Mutations in a minibinder against a NusA-like factor

The target is the NusA-like transcription termination signal-binding factor from a Candidatus Woesearchaeota archaeon, possibly a single domain of it.

Target sequence: MRMKKVYDVELIKYISLLENLGKVRIKDLFQYNGMLCCIVDKKDVSLLVGLEGRKIKKIQAMLNKKIKVIGYSPDIKDFVKDFIYPIKVDNIEKDNREENNNSLILHCKDRETKGLLIGRGGKGLVDLQAAISRYFKIDSIKVK

Starting binder sequence: MVEEQFEELKEEFKDDPFVLEMIDNIMDYFKERGTPEDEQIEYLNFLKEVVEELREMKKKLNQ

In silico complex, binder last:
Amino acid sequence: MRMKKVYDVELIKYISLLENLGKVRIKDLFQYNGMLCCIVDKKDVSLLVGLEGRKIKKIQAMLNKKIKVIGYSPDIKDFVKDFIYPIKVDNIEKDNREENNNSLILHCKDRETKGLLIGRGGKGLVDLQAAISRYFKIDSIKVK
Amino acid sequence: MVEEQFEELKEEFKDDPFVLEMIDNIMDYFKERGTPEDEQIEYLNFLKEVVEELREMKKKLNQ
């Protein structure tokens, strides 16, 4: 079932177009890190992306938009891994030890990986936390 | 040629700003990348498919 959210007219047009072109149901569409982030069932990712990404590439050219296609996962760690792809982390840890402070910790192999996740002025982490918070209750994302 | 077919589509859909924008975006994409003609044909065929889907969507709304 699509999440019950209010979309503006432009997003409604994109949702309708993407659903018809991919023959998939779109669970959510929102702005993420300068891109359109499109959430679908995991099984439907390949239908929208197409063989070797050929379909999504044409859609992106046609709309003049960068589109990130993410398969929904009820496992927060799997969900986060898809968002940060192609960046890889050593581990994703849940830290619930503090009351009312649910933290997610991304363990990076080196400083370069850490910098990529954080982004300029920390915007990468801010955008990631906002995206994950649409589906999971999380207070902060930390990179170590 | 491919350019002529895109111009024919623009005339056909001159009253649909969304379709016109999509056509312009594709043509700008070709210009920026220097897309070869055989690949341009692939995008033209895709656009024709998109237009047909939009016609079907519009038809359902009028029912």

Every structure and binding outcome described here comes from computation, and none from measurement.

1. The model predicts that N25D/I26F/L54Y greatly weakens the interface, so the starting design remains the parent sequence. In the parent, binder Asn25 hydrogen-bonds to the backbone of target Met62, binder Ile26 lies against that methionine, and binder Leu54 grazes target Leu17. The variant has no reliable placement on the target. Aspartate lacks the hydrogen-bond donor of the asparagine side chain, and the two new rings may crowd the interface, but these possibilities cannot be separated.

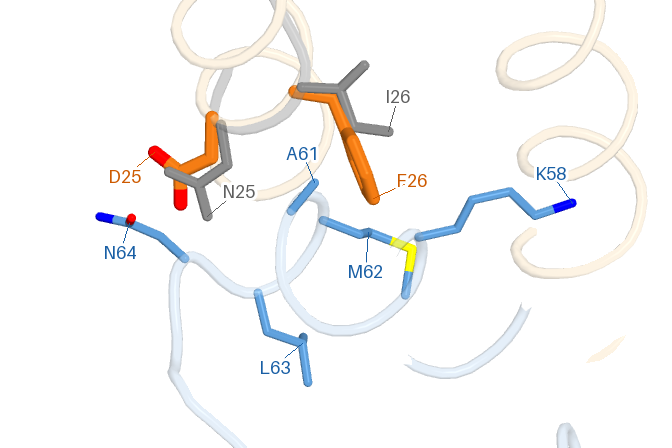
N25D and I26F laid onto the parent's pose near target Met62 and Asn64, with old side chains gray, new ones orange and target residues blue. These views use one predicted model apiece and draw its polar contacts as dashes; the text counts only contacts that most of the models share.

2. Predicted binding under F18Y/M22N/F46V is severely impaired, and the mutations are dropped. All three binder positions make nonpolar contacts in the parent: Phe18 with target Leu17, Met22 with target Met62 and Leu63, and Phe46 with target Lys58, Ile59 and Met62. No dependable complex emerges for the variant. Making two of these side chains more polar and shrinking the third probably leaves a poor match for the target's hydrophobic surface.

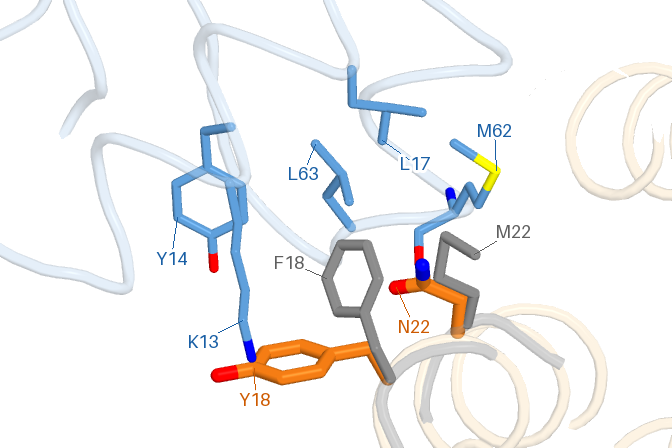
F18Y and M22N laid onto the parent's pose near target Leu17, Met62 and Leu63.

3. With E53V/M57I/L61E, the binder is expected to bind more readily, and this variant becomes the parent sequence. Binder Glu53 forms a salt bridge with target Lys23, whereas Val53 rests on target Leu17 and Asn20. Binder Ile57 keeps the methionine's contact with target Ser16 but not with Asn20, and binder position 61 makes no lasting contact in either form. Binder Phe18 also gains target Tyr14. Covering nonpolar surface may be worth more here than the ion pair, although no mutation is tested alone.

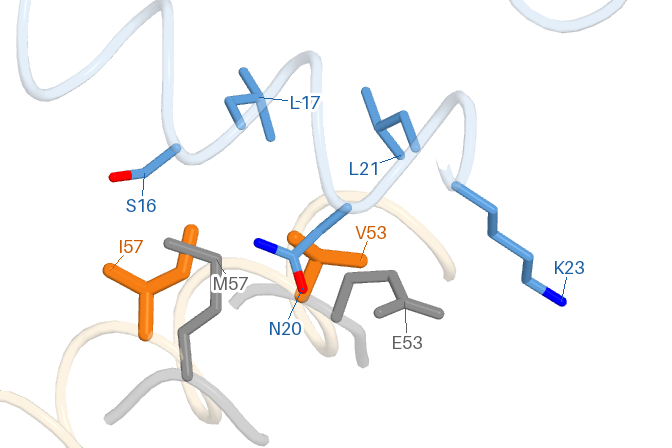
E53V and M57I beside target Ser16, Leu17, Asn20 and Lys23.

4. Compared with the parent sequence, the I26T/F46L/V50G variant is predicted to bind more tightly, and it is carried forward as the new parent. Binder Leu46 retains target Leu21, Lys58 and Met62 but gives up Ile59. Binder Ile26 and Val50 both press on target Met62, while Thr26 and Gly50 only skim the target. New contacts appear elsewhere: binder Phe18, Tyr43 and Leu47 reach target Lys13, Ala61 and Met62, respectively. The three smaller side chains may together let neighboring residues settle closer to the target.

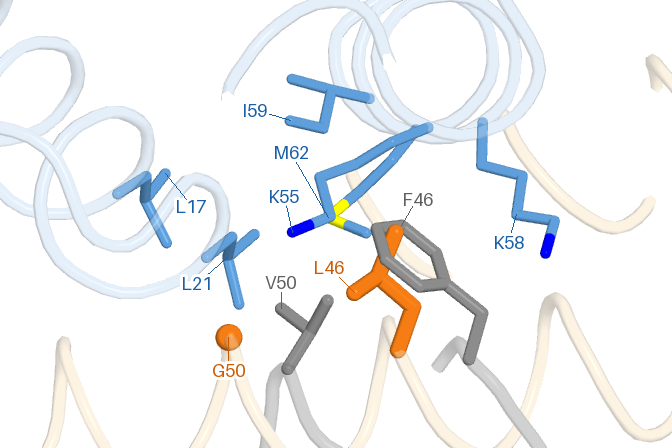
F46L and V50G beside target Leu17, Leu21, Lys58, Ile59 and Met62.

5. According to the model, D16S/M22L/L54A weakens the interface sharply, and the parent is kept. Binder Asp16 lies in a loop without stable target contact, but binder Met22 covers target Met62 and Leu63, and binder Leu54 by now leans on target Lys13 and Leu17. The variant cannot be placed with confidence. Cutting leucine back to alanine and replacing flexible methionine with a branched side chain plausibly disturbs both patches at once.

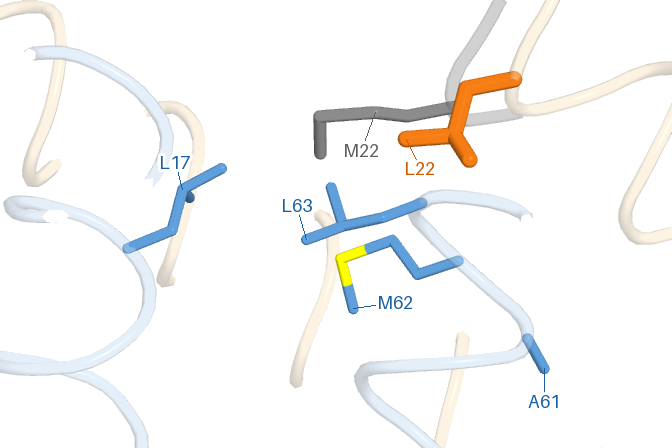
M22L laid onto the parent's pose near target Met62 and Leu63.

6. Computed binding under Q5E/R33Q/I41L is essentially preserved, and the parent sequence stays as it is. Binder positions 5 and 41 have no persistent contact with the target before or after mutation. Binder Arg33 sits near the similarly charged target Lys57, and Gln33 removes that pairing without forming a new contact. Any repulsion between the two positive side chains therefore seems to cost little.

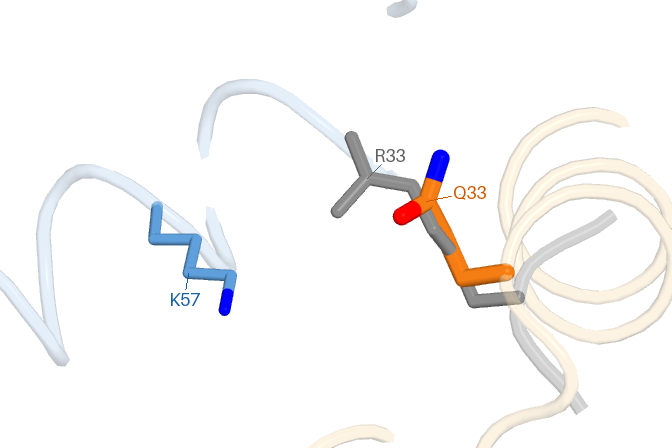
R33Q with target Lys57.

7. Carrying F18W/Y43I/L47N, the binder is predicted to bind far less readily, and the variant is set aside. In the parent, binder Phe18 meets target Lys13 and Tyr14, binder Tyr43 meets target Lys58 and Ala61, and binder Leu47 meets target Met62. The variant's contacts cannot be read because its position is uncertain. Tryptophan may be too bulky, isoleucine may lack the tyrosine's reach, and a polar asparagine is generally a poor partner for methionine.

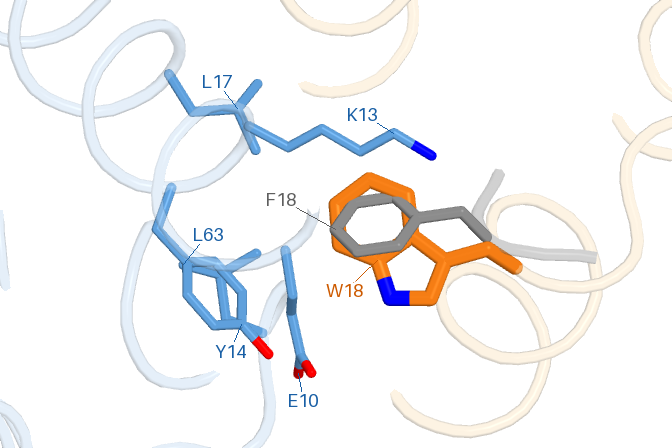
F18W laid onto the parent's pose near target Lys13, Tyr14 and Leu17.

8. Against the parent sequence, the M22F/Y29E/L46I variant is modelled as binding much more weakly and is not retained. The parent's Met22 and Leu46 both touch target Met62, and its Tyr29 rests on target Ala61. No trustworthy arrangement is found for the variant. A rigid ring and a shifted branch point could spoil the fit around the target methionine, while glutamate would bring a charge toward a nonpolar alanine.

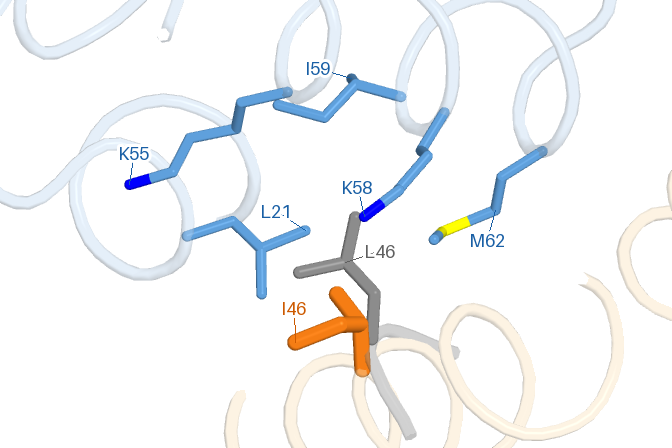
L46I laid onto the parent's pose near target Leu21, Lys58 and Met62.

9. The model indicates that E21R/E42T/Y43L weakens the interface, so the parent stands. Binder position 21 only brushes target Met62 as either residue. Binder Thr42 loses the salt bridge that Glu42 makes with target Lys58, and binder Leu43 keeps the tyrosine's contact with that lysine but not with target Ala61. Binder Phe18 and Met22 both pick up target Leu17, which apparently does not make up for these losses.

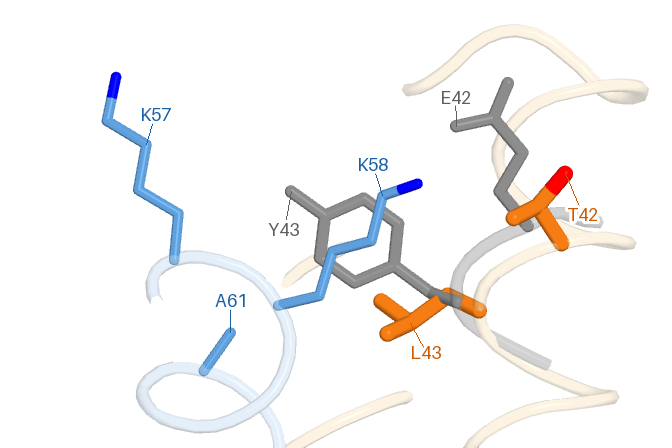
E42T and Y43L beside target Lys58 and Ala61.

10. Under Y43W/L47Y/E49I, predicted binding is heavily impaired, and the mutations are discarded. The parent's Glu49 lies against target Leu21 and forms a salt bridge with target Lys23, while its Tyr43 and Leu47 together cover target Lys58, Ala61 and Met62. The variant yields no well-defined complex. Isoleucine cannot maintain the ion pair, and the two larger side chains may hold the binder's third helix away from the target.

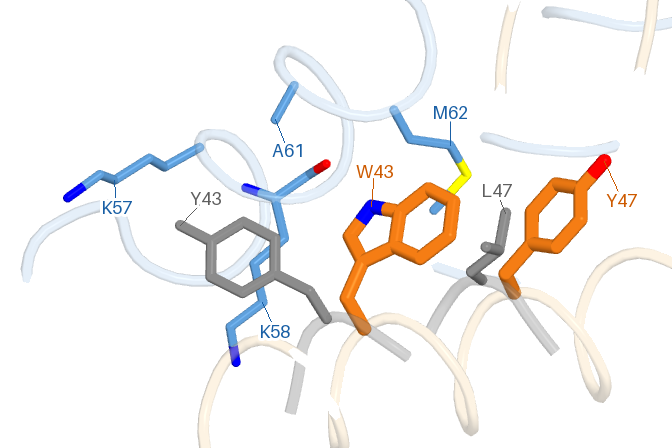
Y43W and L47Y laid onto the parent's pose near target Lys58, Ala61 and Met62.

11. With Q40K/N45I/V53I, the binder is expected to bind about as before, and the parent is unchanged. Binder positions 40 and 45 have no regular partner on the target in either sequence. Binder Ile53 keeps the valine's contacts with target Ser16, Leu17 and Asn20 and adds Leu21, while binder Glu42 gains packing against target Lys58. Position 53 seems to have room for a slightly larger aliphatic group, but the added contacts bring no clear benefit.

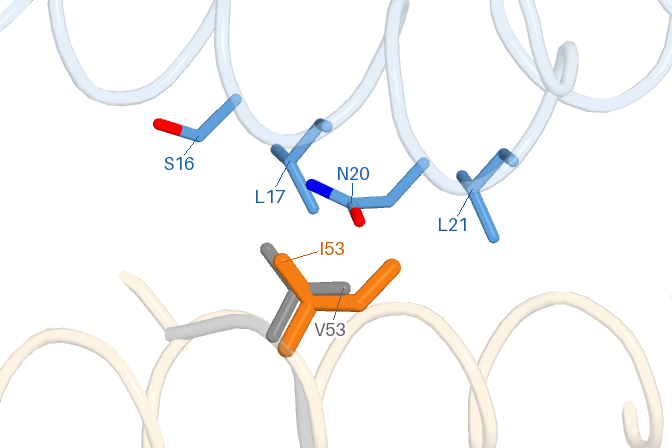
V53I beside target Ser16, Leu17, Asn20 and Leu21.

12. Relative to the parent sequence, the F18Y/E21N/L54F variant is computed to bind far more weakly and is dropped. Binder Glu21 is marginal to the parent's interface, whereas binder Phe18 and Leu54 share the target helix bearing Lys13, Tyr14 and Leu17. The variant's binding geometry is unresolved. An added hydroxyl and a new ring may overfill this region, and both also echo changes in trials 1 and 2, though always alongside other mutations.

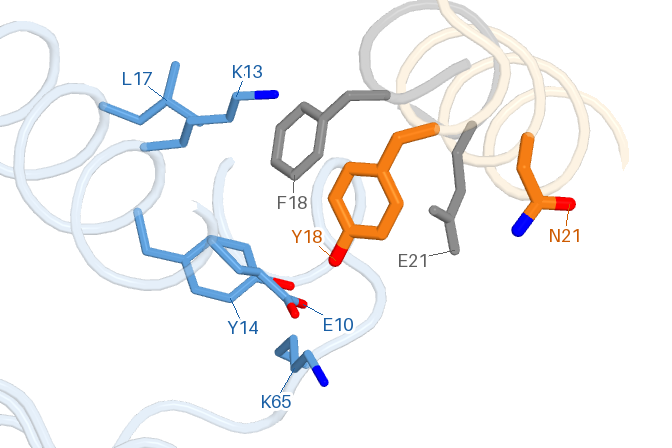
F18Y and E21N laid onto the parent's pose near target Lys13, Tyr14, Leu17 and Lys65.

13. In the model, M22L/L47I/V53E weakens the interface, and the parent is retained. The binder shifts on the target. Its Glu53 hydrogen-bonds to target Ser16 and Asn20 in place of the valine's packing, its Leu22 trades target Leu63 for Leu17, and its Ile47 loses target Met62. Binder Phe18, Thr26 and Tyr29 gain contacts, but the salt bridge from binder Glu42 to target Lys58 breaks, and binder Asn25 and Tyr43 leave target Asn64 and Ala61, respectively. The new interactions appear not to repay this rearrangement.

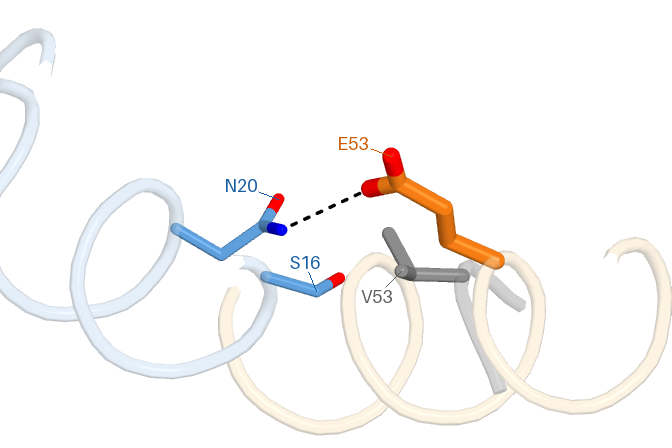
V53E beside target Ser16 and Asn20, with the parent laid onto the variant's pose.

14. Modelled binding under E21D/L46Q/E49Q is greatly impaired, and none of the mutations is kept. In the parent, binder Leu46 sits among target Leu21, Lys58 and Met62, binder Glu49 pairs with target Lys23, and binder Glu21 is peripheral. The variant finds no convincing position. Gln46 would put a polar amide in a largely nonpolar site and Gln49 would remove the salt bridge, either of which could contribute.

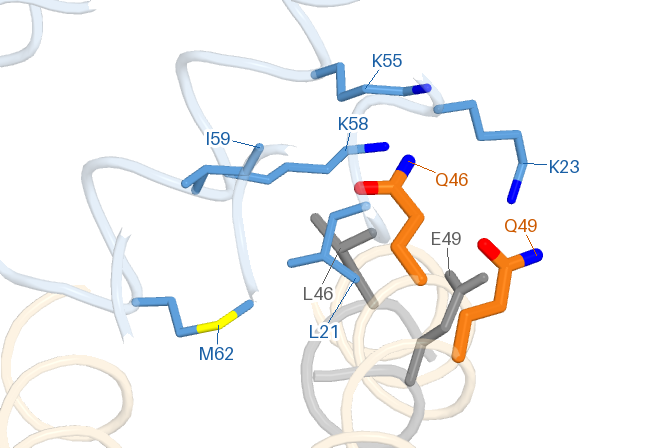
L46Q and E49Q laid onto the parent's pose near target Leu21, Lys23, Lys58 and Met62.

15. Bearing M1S/F18L/L46I, the binder is predicted to engage the target much less readily, so the parent remains. Binder Met1 has no sustained target contact, which directs suspicion to the other two sites, although the variant gives no reliable structure of the complex. Leu18 lacks the flat ring that meets target Lys13 and Tyr14. Ile46, also present in trial 8, branches nearer the backbone than leucine and may fit poorly against target Leu21 and Met62.

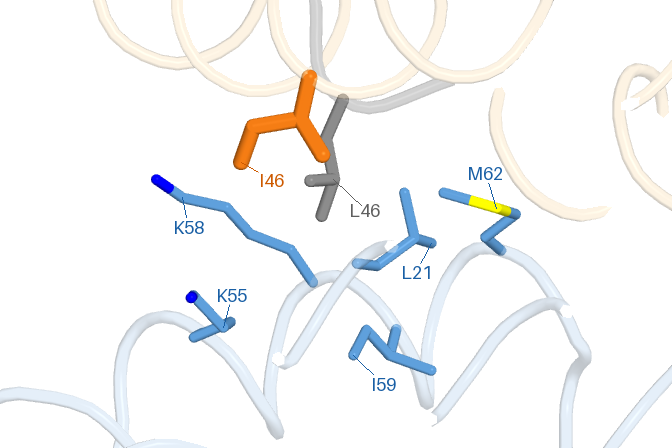
L46I laid onto the parent's pose, with target Leu21, Lys58, Ile59 and Met62.

16. Set beside the parent sequence, the N25D/L46M/L47N variant has far weaker predicted binding and is not adopted. The parent's Asn25, Leu46 and Leu47 all contact target Met62, with Asn25 supplying a hydrogen bond to its backbone. The model cannot settle on a placement for the variant. N25D and L47N recur from trials 1 and 7, which suggests that added charge or polarity is unwelcome around this methionine and leaves the effect of L46M unknown.

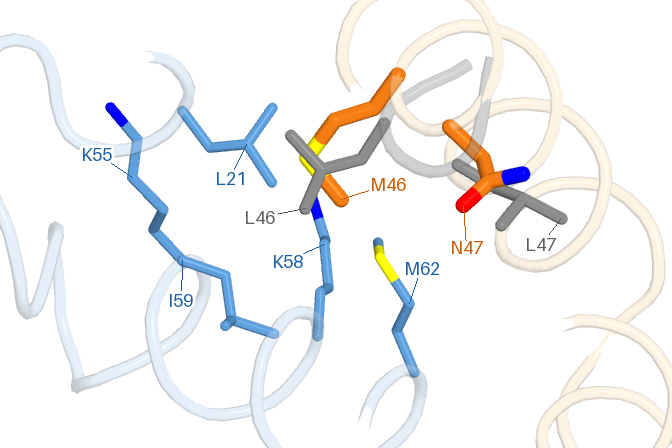
L46M and L47N laid onto the parent's pose near target Leu21, Lys58 and Met62.

17. The model predicts that Y29R/L46F/I57M weakens the interface, and the parent is kept. Binder Arg29 touches target Ala61 as the tyrosine does. Binder Phe46 adds target Lys55 and Ile59 to the leucine's contacts, binder Met57 extends beyond target Ser16 to Ile12 and Lys13, and binder Phe18 gains target Leu17. The contacts grow broader, so they do not explain the decline.

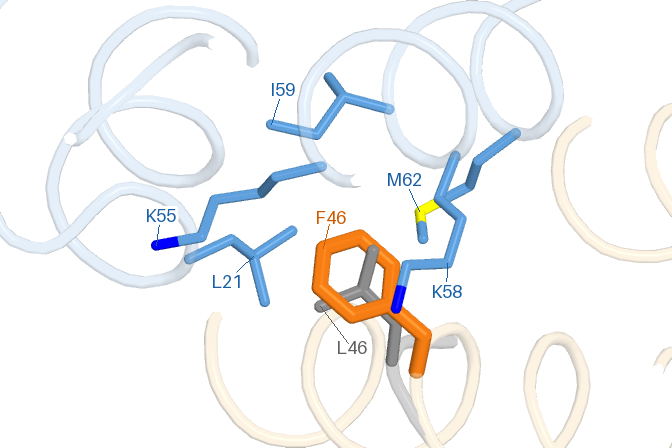
L46F beside target Leu21, Lys55, Lys58, Ile59 and Met62.

The best design overall is the variant from trial 4, which carries I26T/F46L/V50G/E53V/M57I/L61E. It is predicted to bind better than the starting design, and its interface is modelled with confidence.

Final binder sequence: MVEEQFEELKEEFKDDPFVLEMIDNTMDYFKERGTPEDEQIEYLNLLKEGVEVLREIKKKENQ

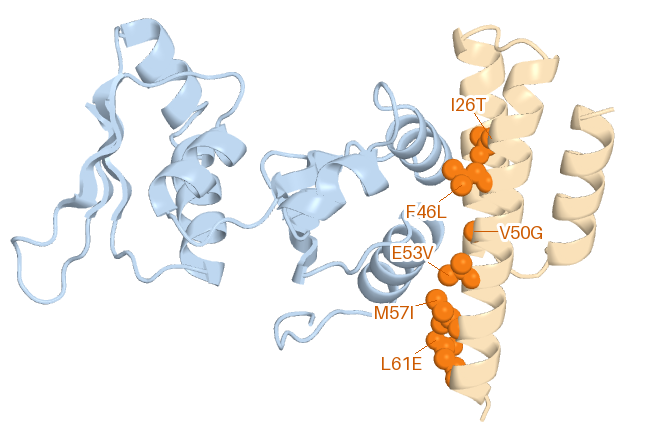
The whole final complex, with the target pale blue, the binder pale orange and the side chains that differ from the start as orange spheres.

The predictions favor a closely fitted, mostly nonpolar surface over the target helices bearing Leu17, Leu21 and Met62. Binder Met22, Leu46 and Leu47 surround target Met62, and binder Asn25 hydrogen-bonds to its backbone. Aromatic side chains are favored at binder Phe18, against target Lys13 and Tyr14, and at binder Tyr29 and Tyr43, against target Ala61. Aliphatic side chains suit binder positions 53 (valine or isoleucine), 54 (leucine) and 57 (isoleucine), near target Ser16 and Leu17. Small residues at binder positions 26 and 50 do well in combination with Leu46, and binder Glu42 and Glu49 supply acidic partners for target Lys58 and Lys23.

The predictions disfavor variants that put polar residues at binder positions 22, 46 or 47, aspartate at 25, or larger aromatic groups at 18, 43, 47 or 54, as well as those that lose either salt bridge. Even conservative exchanges near target Met62 accompany weaker predicted binding, and added contacts alone do not ensure a gain. Because every trial changes three residues together, these preferences are firmer for the combinations than for any single position.